The target was the DNA repair protein RadC from Enterobacterales.

Target sequence: MTKNEKIIVNQALDILDSHLKERSITIDNPDTIKNYLRLHLELEEREIFGVLFLDTQHKLISLEKLFMGSISSVVVHPAVVARNALILNASAVIYFHNHPSGSPDPSHADRVITKRLVSALDIFEIRSLDHLIIAKGIVTSFAEQGLI

Starting antibody Fv: VH: QVQLQQSDAELVKPGASVKISCKASGQTFNSLAMHWVKQKPEQGLEWIGYIDPAKGTTKYNEKFKGKATLTADKSSSTAYMQLNSLTSEDSAVYFCKMSSLDYWGQGTTLTVSS VL: DIVMTQSQKFMSTSLGNRVSVTCKASQNINQDLAWFQQKPGQSPKTLIYSADLRNSGVPDRFTGSGSGTDFTLTINNVQSEDLAEYFCQQDRTFPRTFGGGTKLEIK

The predicted pose of the binder on its target:
């Protein structure tokens, strides 16, 4: 991206970030969350796994890109996710990652790690609301497929 | 830990409707998809559908469209399944199940007497 | 719809033996398969998810294997409490579908 294009993208992210922090994600923000994640991740060359940490009203506390892998894989550690959730006083989370090489479909590995994260965070009574995959301009929701 | 408590057994007449409840209890809230399953005596299990209680999104097995309606009440942590136009073929045990935590309700026996 | 077939409806074995319950899918489901145990008079319990991962609290004598269309639940060192019916389920496509079940008798 050119310098000017980066400025425009950062301005859009600031606007979307402000909206997500002021409004409950579970009420009226499906397109806002999807656009926010697409702007953060669409051009990433590596697989990134991250978490949207949410407060008791499901407003965004922060987006954290916690694990970065190779083009084809990323290793996710549930203990790191749980530690960040506790430090941030999150009561709910949305997991996300991109597929730089293109498939929007949940892989077997994606489904396995999601179940492990849900179980790990459940111990701390932190709700796992969804897992979103960003690929090819598409955002795929685990919740919409009954997978979470 | 989460427990799923279903409503009591029902005995109903053909043509009636029934609403079966599934209440999540414990400290974990029901943000996870709730699936519903039918089991006839000495038979296998049939998947009816699921509801995402956070968004209210539903998906149904085509066999049960028009028969079953899934709803949820987030404030009471309760999912509901309404069964309409009951016949003897609807006599079965019905289970609710949370998706990722793999908790099953105790089952609700429905008997439709002719 | 994806048909899940458990060809053996009944199996009988002795304590300490190894037994395998099979499940075939009518089309490729990758590893999107779960195994459930249902003891008489009880609700089902999840044993295995994603074809080969044990659910929390499930003894390690239960193992799942397979990919694509052919799947196996193996019970090593069979115990008396393993008297149950075992079902497979695919969650690759809608509708979700179950196998017909395999009843294990312990002699």
């Amino acid at each position: 991206m050119t310098k000017n294009e980066k400025i425009i993208v950062n301005q859009a992210l600031d606007i979307l970030d402000s909206h997500l922090k002021e409004r409950s994600i579970t009420i009226d923000n499906p397109d806002t969350i999807k656009n926010y994640l697409r702007l953060h991740l669409e051009l990433e060359e590596r697989e990134i796994f991250g978490v949207l940490f949410l407060d008791t009203q499901h407003k965004l506390i922060s987006l954290e890109k916690l694990f970065m892998g190779s083009i084809s894989s990323v290793v996710v550690h549930p203990a790191v996710v749980a530690r960040n959730a506790l430090i941030l006083n999150a009561s709910a989370v949305i997991y996300f990652h991109n597929h730089p090489s293109g498939s929007p479909d949940p892989s077997h590995a994606d489904r396995v790690i999601t179940k492990r994260l849900v179980s790990a965070l459940d111990i701390f009574e932190i709700r796992s609301l969804d897992h979103l995959i960003i690929a090819k301009g598409i955002v795929t929701s685990f919740a919409e497929q009954g997978l979470i | 830990q989460v427990q799923l408590q279903q409503s009591d057994a029902e005995l109903v007449k053909p043509g009636a409707s029934v609403k079966i409840s599934c209440k999540a209890s414990g400290q974990t809230f029901n943000s996870l998809a709730m699936h519903w399953v039918k089991q006839k005596p000495e038979q296998g299990l049939e998947w009816i559908g699921y509801i995402d209680p956070a968004k209210g999104t539903t998906k149904y097995n085509e066999k049960f469209k028009g028969k079953a309606t899934l709803t949820a009440d987030k404030s009471s942590s309760t999912a509901y399944m309404q069964l309409n136009s009951l016949t003897s073929e609807d006599s079965a045990v019905y289970f609710c199940k949370m998706s990722s935590l793999d908790y099953w309700g105790q089952g609700t026996t429905l008997t439709v007497s002719s | 719809d994806i048909v899940m077939t458990q060809s053996q409806k009944f199996m009988s074995t002795s304590l300490g033996n190894r037994v395998s319950v099979t499940c075939k899918a009518s089309q490729n489901i990758n590893q999107d398969l779960a195994w459930f145990q249902q003891k008489p008079g009880q609700s089902p319990k999840t044993l295995i998810y994603s074809a080969d991962l044990r659910n929390s609290g499930v003894p390690d004598r239960f193992t799942g294997s397979g990919s694509g269309t052919d799947f196996t639940l193996t019970i090593n060192n069979v115990q008396s409490e393993d008297l149950a019916e075992y079902f497979c389920q695919q969650d690759r496509t809608f509708p979700r579908t179950f196998g017909g079940g395999t009843k294990l008798e312990i002699k």

All structures and effects on binding described here were predicted by computer, not measured.

## Trial 1: Tyrosine in CDR-H1

The edit H:L32->Y was computed to be strongly unfavorable. (H: and L: mark the binder's heavy and light chains, target residues have no prefix, and each chain is numbered sequentially.) The leucine had rested against target I148, whereas the tyrosine variant could not be placed reliably. The ring may have been too bulky, and the starting design remained the running best.

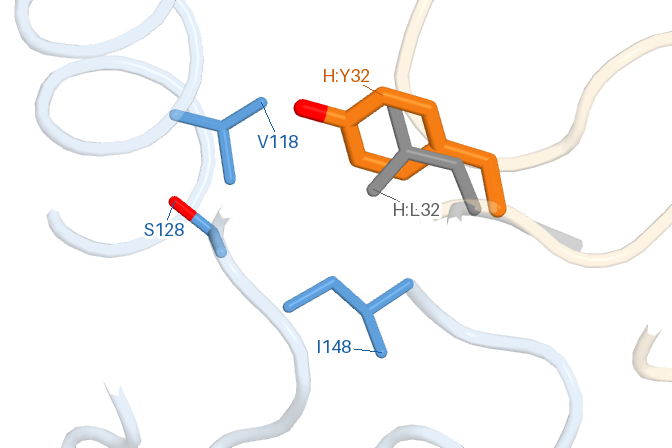
H:L32->Y is shown with the old side chain in gray, the new one in orange, and target V118, S128 and I148 in blue. The close-ups each come from a single predicted structure, whose polar contacts are dashed; the text follows the consensus of the predictions, so the two can differ.

## Trial 2: Proline in CDR-H3

H:L101->P was computed to be highly unfavorable. Leucine had made a nonpolar contact with V118 on a target helix, but proline gave no dependable model of the complex. It probably shortened the side chain's reach and constrained the loop's backbone.

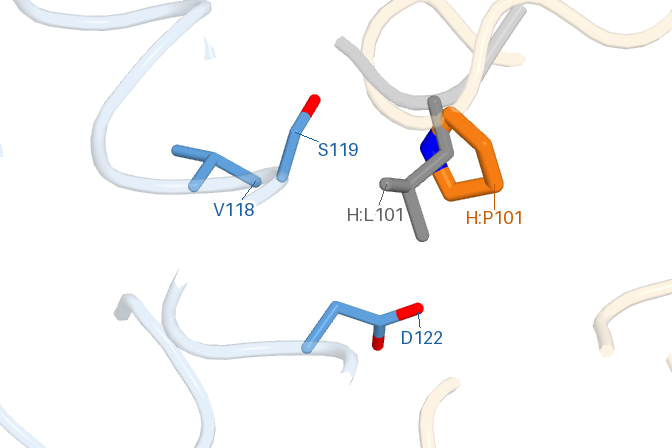
H:L101->P is shown beside target V118, S119 and D122.

## Trial 3: Aspartate in CDR-L2

The computed effect of L:N55->D was neutral. Asparagine had made no stable target contact, and aspartate only grazed K115. Elsewhere, heavy-chain contacts were both gained and lost, with no evident net benefit, so the edit was dropped.

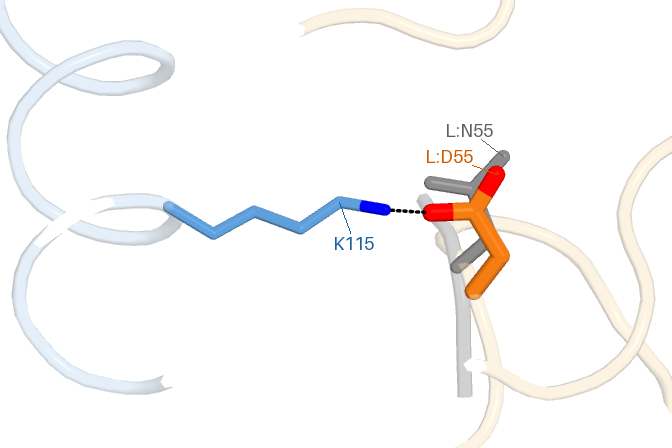
L:N55->D appears near target K115.

## Trial 4: Glycine in CDR-H3

H:L101->G was predicted to be very unfavorable. Glycine removed the side chain that had met V118, and no trustworthy binding arrangement emerged. Since flexible glycine and rigid proline both fared badly, lost nonpolar packing was the simplest shared explanation.

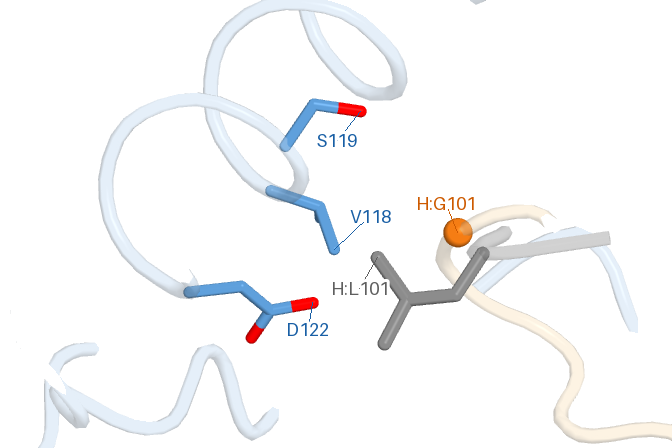
H:L101->G is drawn with target V118, S119 and D122.

## Trial 5: Glutamate in the light-chain framework

L:Y49->E made little computed difference and was not kept. Tyrosine had lain against K115, and glutamate formed a salt bridge with it instead. However, H:D102 lost its own bridge to that lysine, suggesting that one acidic partner had merely displaced another.

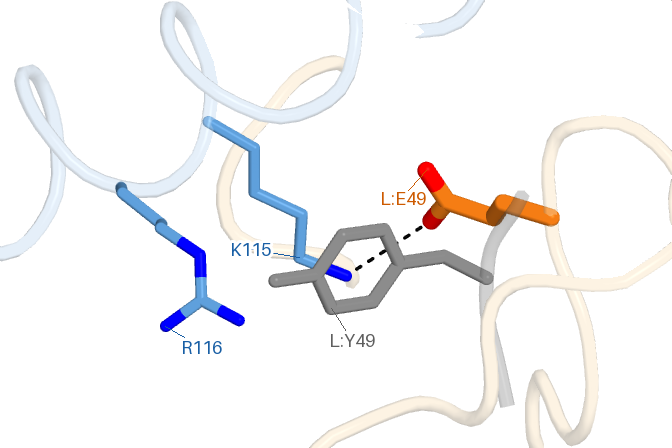
L:Y49->E is shown with target K115 and R116.

## Trial 6: Arginine in CDR-H2

For H:Y50->R, the prediction was strongly unfavorable. Tyrosine had covered Q145 and G146 and hydrogen-bonded to the backbone of E144 and G146. The arginine variant's placement was uncertain, but a flexible, charged chain was plausibly a poor substitute for a flat ring.

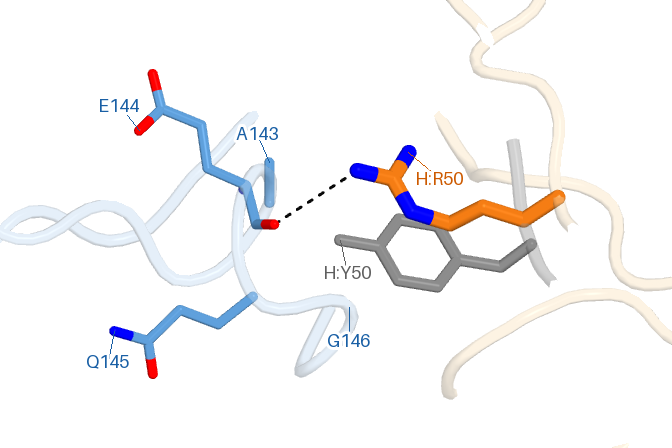
H:Y50->R appears beside target A143, E144, Q145 and G146.

## Trial 7: Leucine in CDR-H1

H:A33->L was computed to be severely unfavorable. Alanine had sat against G146 while its backbone hydrogen-bonded to that of I148. So close an approach probably left no room for leucine, although the variant yielded no reliable structure to confirm this.

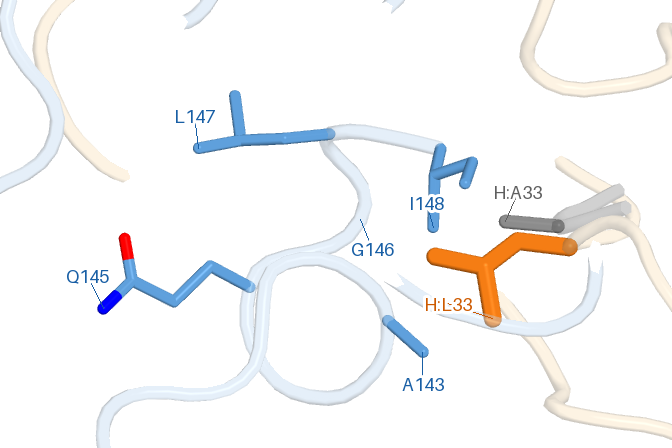
The H:A33->L variant is laid onto the earlier design's pose, with target G146, L147 and I148 among the residues drawn.

## Trial 8: Phenylalanine in CDR-H2

H:Y50->F was computed to be favorable and became the running best. Phenylalanine gave up tyrosine's hydrogen bonds but preserved the packing against Q145 and G146, implying that the ring mattered more than the hydroxyl. Elsewhere, H:S100 met I148, the L:S50 backbone hydrogen-bonded to H108, and L:R92 formed a salt bridge with D105.

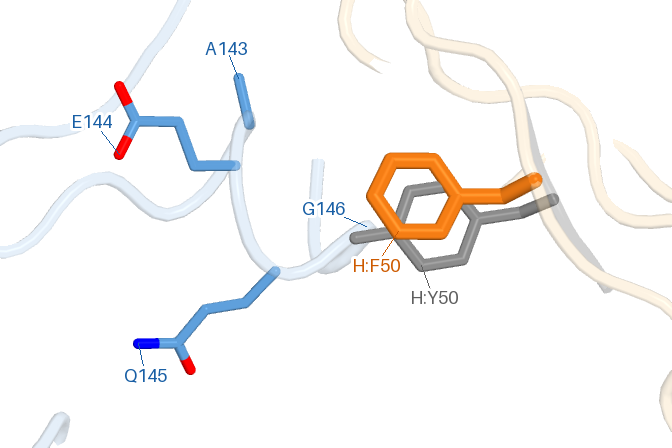
H:Y50->F is drawn with target A143, E144, Q145 and G146.

## Trial 9: Phenylalanine in CDR-H1

Against the new running best, H:L32->F was predicted to be unfavorable. Leucine had by now touched both V118 and I148, but phenylalanine retained only V118, and nearby H:T28 and H:S31 lost contacts. Together with the tyrosine result, this suggested that the site suited a branched aliphatic chain better than a ring.

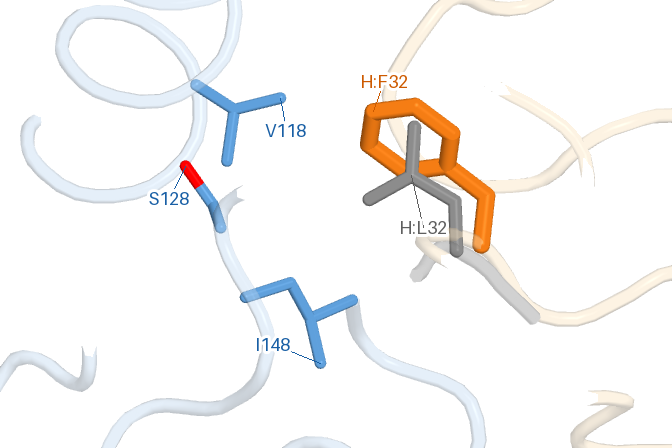
H:L32->F appears with target V118, S128 and I148.

## Trial 10: Leucine in CDR-H2

H:A54->L came out as neutral in the computation and was set aside. Alanine had only brushed T26, whereas leucine lay against both T26 and L129. The hydrogen bond from L:S50 to H108 disappeared, perhaps offsetting the added packing.

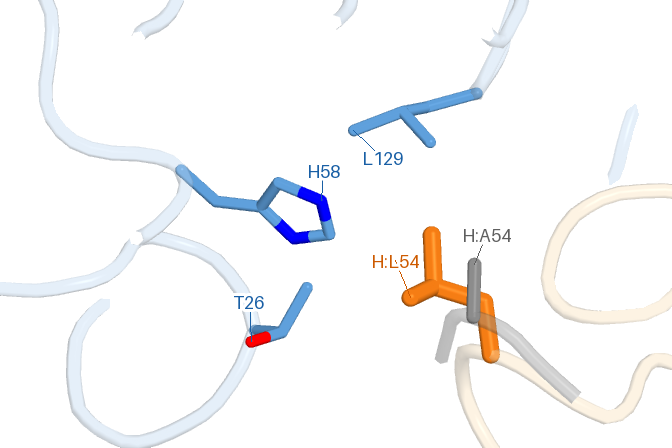
H:A54->L is shown near target T26, H58 and L129.

## Trial 11: Aspartate in CDR-H3

The computed outcome of H:L101->D was unfavorable. Leucine had leaned on V118 and S119, while aspartate found no lasting partner, and CDR-H1 lost contacts too. A short, charged side chain apparently could not supply the packing that proline and glycine had also lacked.

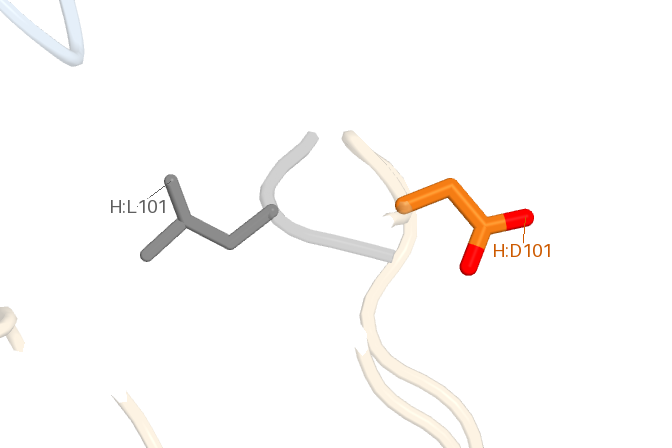
H:L101->D is shown with the old binder laid onto the new pose and no target residue close enough to draw.

## Trial 12: Asparagine in CDR-H2

H:K55->N was computed to be unfavorable. Lysine had reached along A143 and D130, forming a salt bridge with the latter. Asparagine held neither contact, and CDR-H1 again lost some of its own. Lysine's length and positive charge probably both helped.

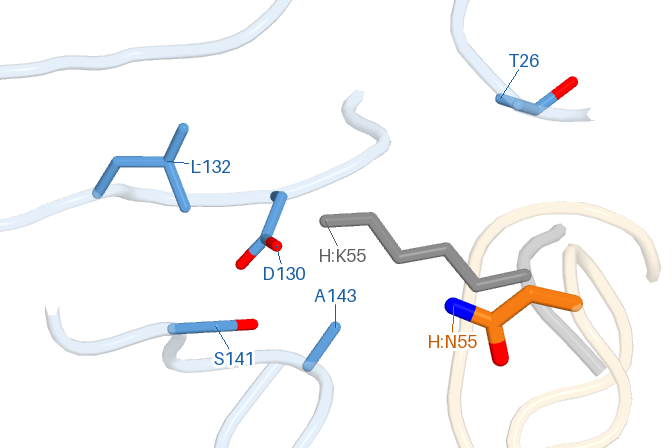
H:K55->N is drawn among target residues including D130, L132 and A143.

## Trial 13: Tyrosine in CDR-L3

The prediction for L:R96->Y was favorable, so it joined H:Y50->F in the running best. Both side chains hydrogen-bonded to the backbone of Q145, so that bond did not explain the gain. Tyrosine may have let the interface settle more snugly, since L:D91 now touched L147 and H:Q27 reached E125.

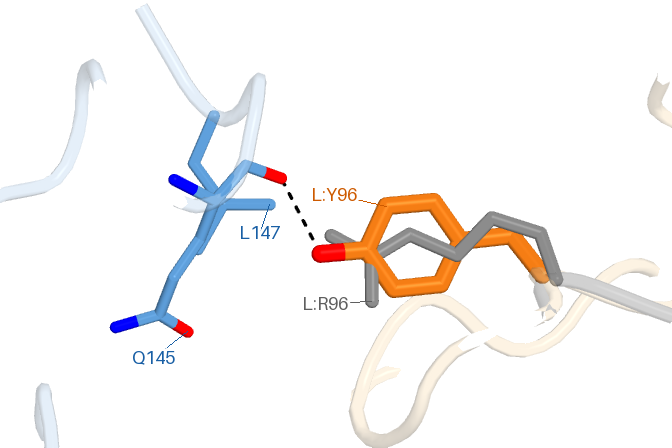
L:R96->Y appears beside target Q145 and L147.

## Trial 14: Asparagine in CDR-H3

With H:S99->N, predicted binding was essentially unchanged. Asparagine reproduced serine's hydrogen bond to the G146 backbone. Neighboring H:S100 lost its bond to the L147 backbone and H:L101 lost touch with S119, apparently at little cost. Serine stayed.

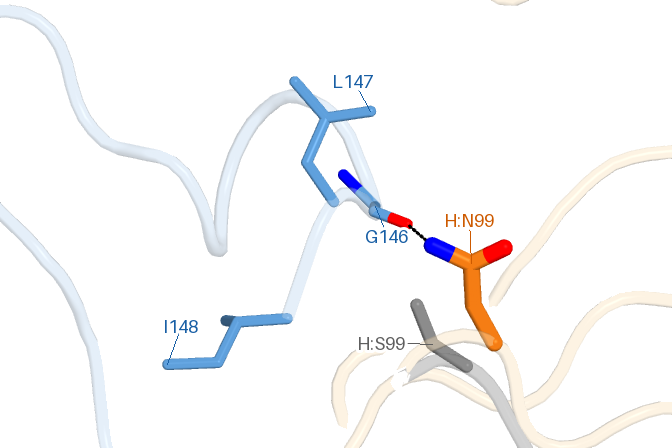
H:S99->N is shown with target G146, L147 and I148.

## Trial 15: Valine in CDR-L2

L:L53->V was computed to be favorable and was carried forward. Leucine had contacted both H108 and V112, whereas valine touched only V112. The compact side chain may have fitted this helix more comfortably, but the contacts alone did not account for the improvement.

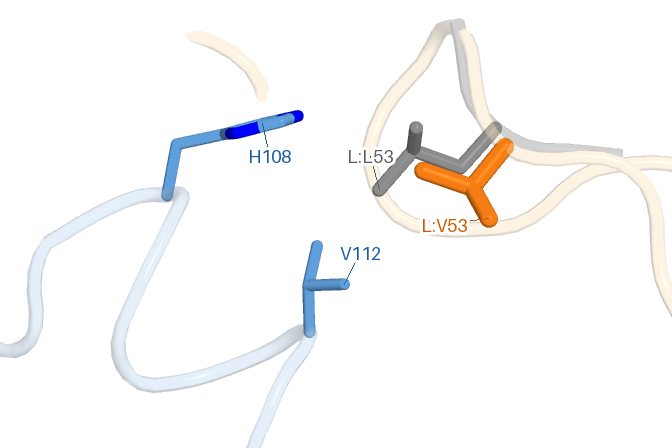
L:L53->V is drawn beside target H108 and V112.

## Trial 16: Tyrosine in CDR-H2

H:D52->Y was computed to be strongly unfavorable. Aspartate had scarcely reached A143, while tyrosine lay against I138 in a shifted pose that sacrificed contacts with S119, D122 and R127. Accommodating the large ring probably displaced the binder.

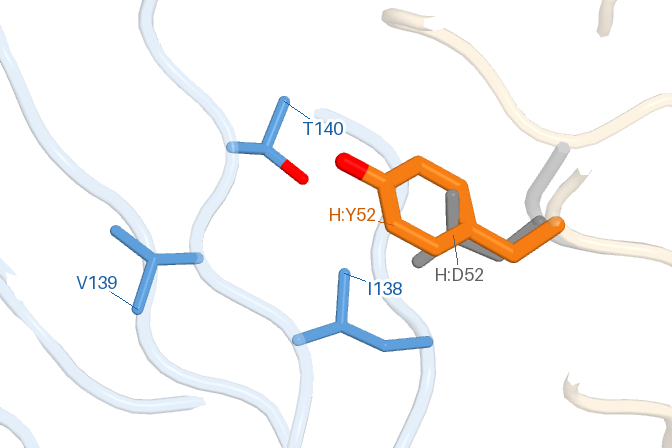
H:D52->Y is shown with the old binder laid onto the new pose, near target I138, V139 and T140.

## The resulting design

The best design combined H:Y50->F/L:R96->Y/L:L53->V. Its computed binding was far more favorable than that of the start, and its interface was modelled with confidence.

Final sequence: VH: QVQLQQSDAELVKPGASVKISCKASGQTFNSLAMHWVKQKPEQGLEWIGFIDPAKGTTKYNEKFKGKATLTADKSSSTAYMQLNSLTSEDSAVYFCKMSSLDYWGQGTTLTVSS VL: DIVMTQSQKFMSTSLGNRVSVTCKASQNINQDLAWFQQKPGQSPKTLIYSADVRNSGVPDRFTGSGSGTDFTLTINNVQSEDLAEYFCQQDRTFPYTFGGGTKLEIK

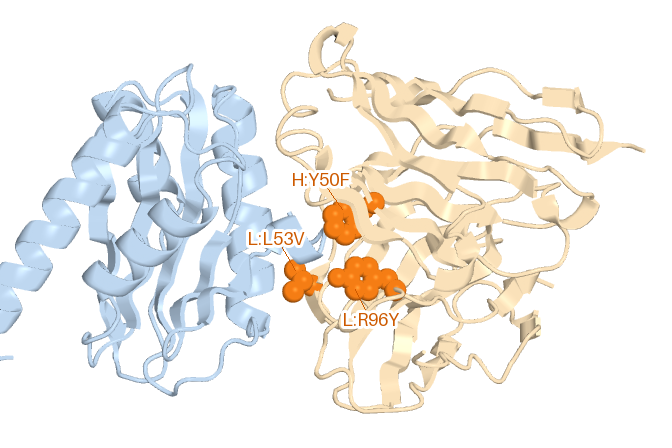
The whole final complex is shown with the target in pale blue, the binder in pale orange, and side chains that differ from the start as orange spheres.

## What RadC wanted from a binder

The predictions favored a close fit around the target's terminal loop, Q145 to I148. Small H:A33 paired with its backbone, H:H35, H:S99, H:S100 and L:Y96 supplied further hydrogen bonds, and the rings of H:F50 and L:F94 provided packing. Along the target helix, aliphatic side chains were preferred: leucines H:L32 and H:L101 against V118, and the shorter L:V53 against V112.

Complementary charges surrounded these contacts, with L:D32 and L:D91 facing R111, H:D102 facing K115, and L:R92 facing D105. H:K55 was also preferred to asparagine, although its bridge to D130 was not evident in the final model.

The predictions argued against rings in place of H:L32 or H:D52, added bulk at H:A33, arginine in place of H:F50, and loss of the nonpolar side chain of H:L101. Extra packing or a new salt bridge brought no predicted benefit in the trials where it came at the expense of existing contacts.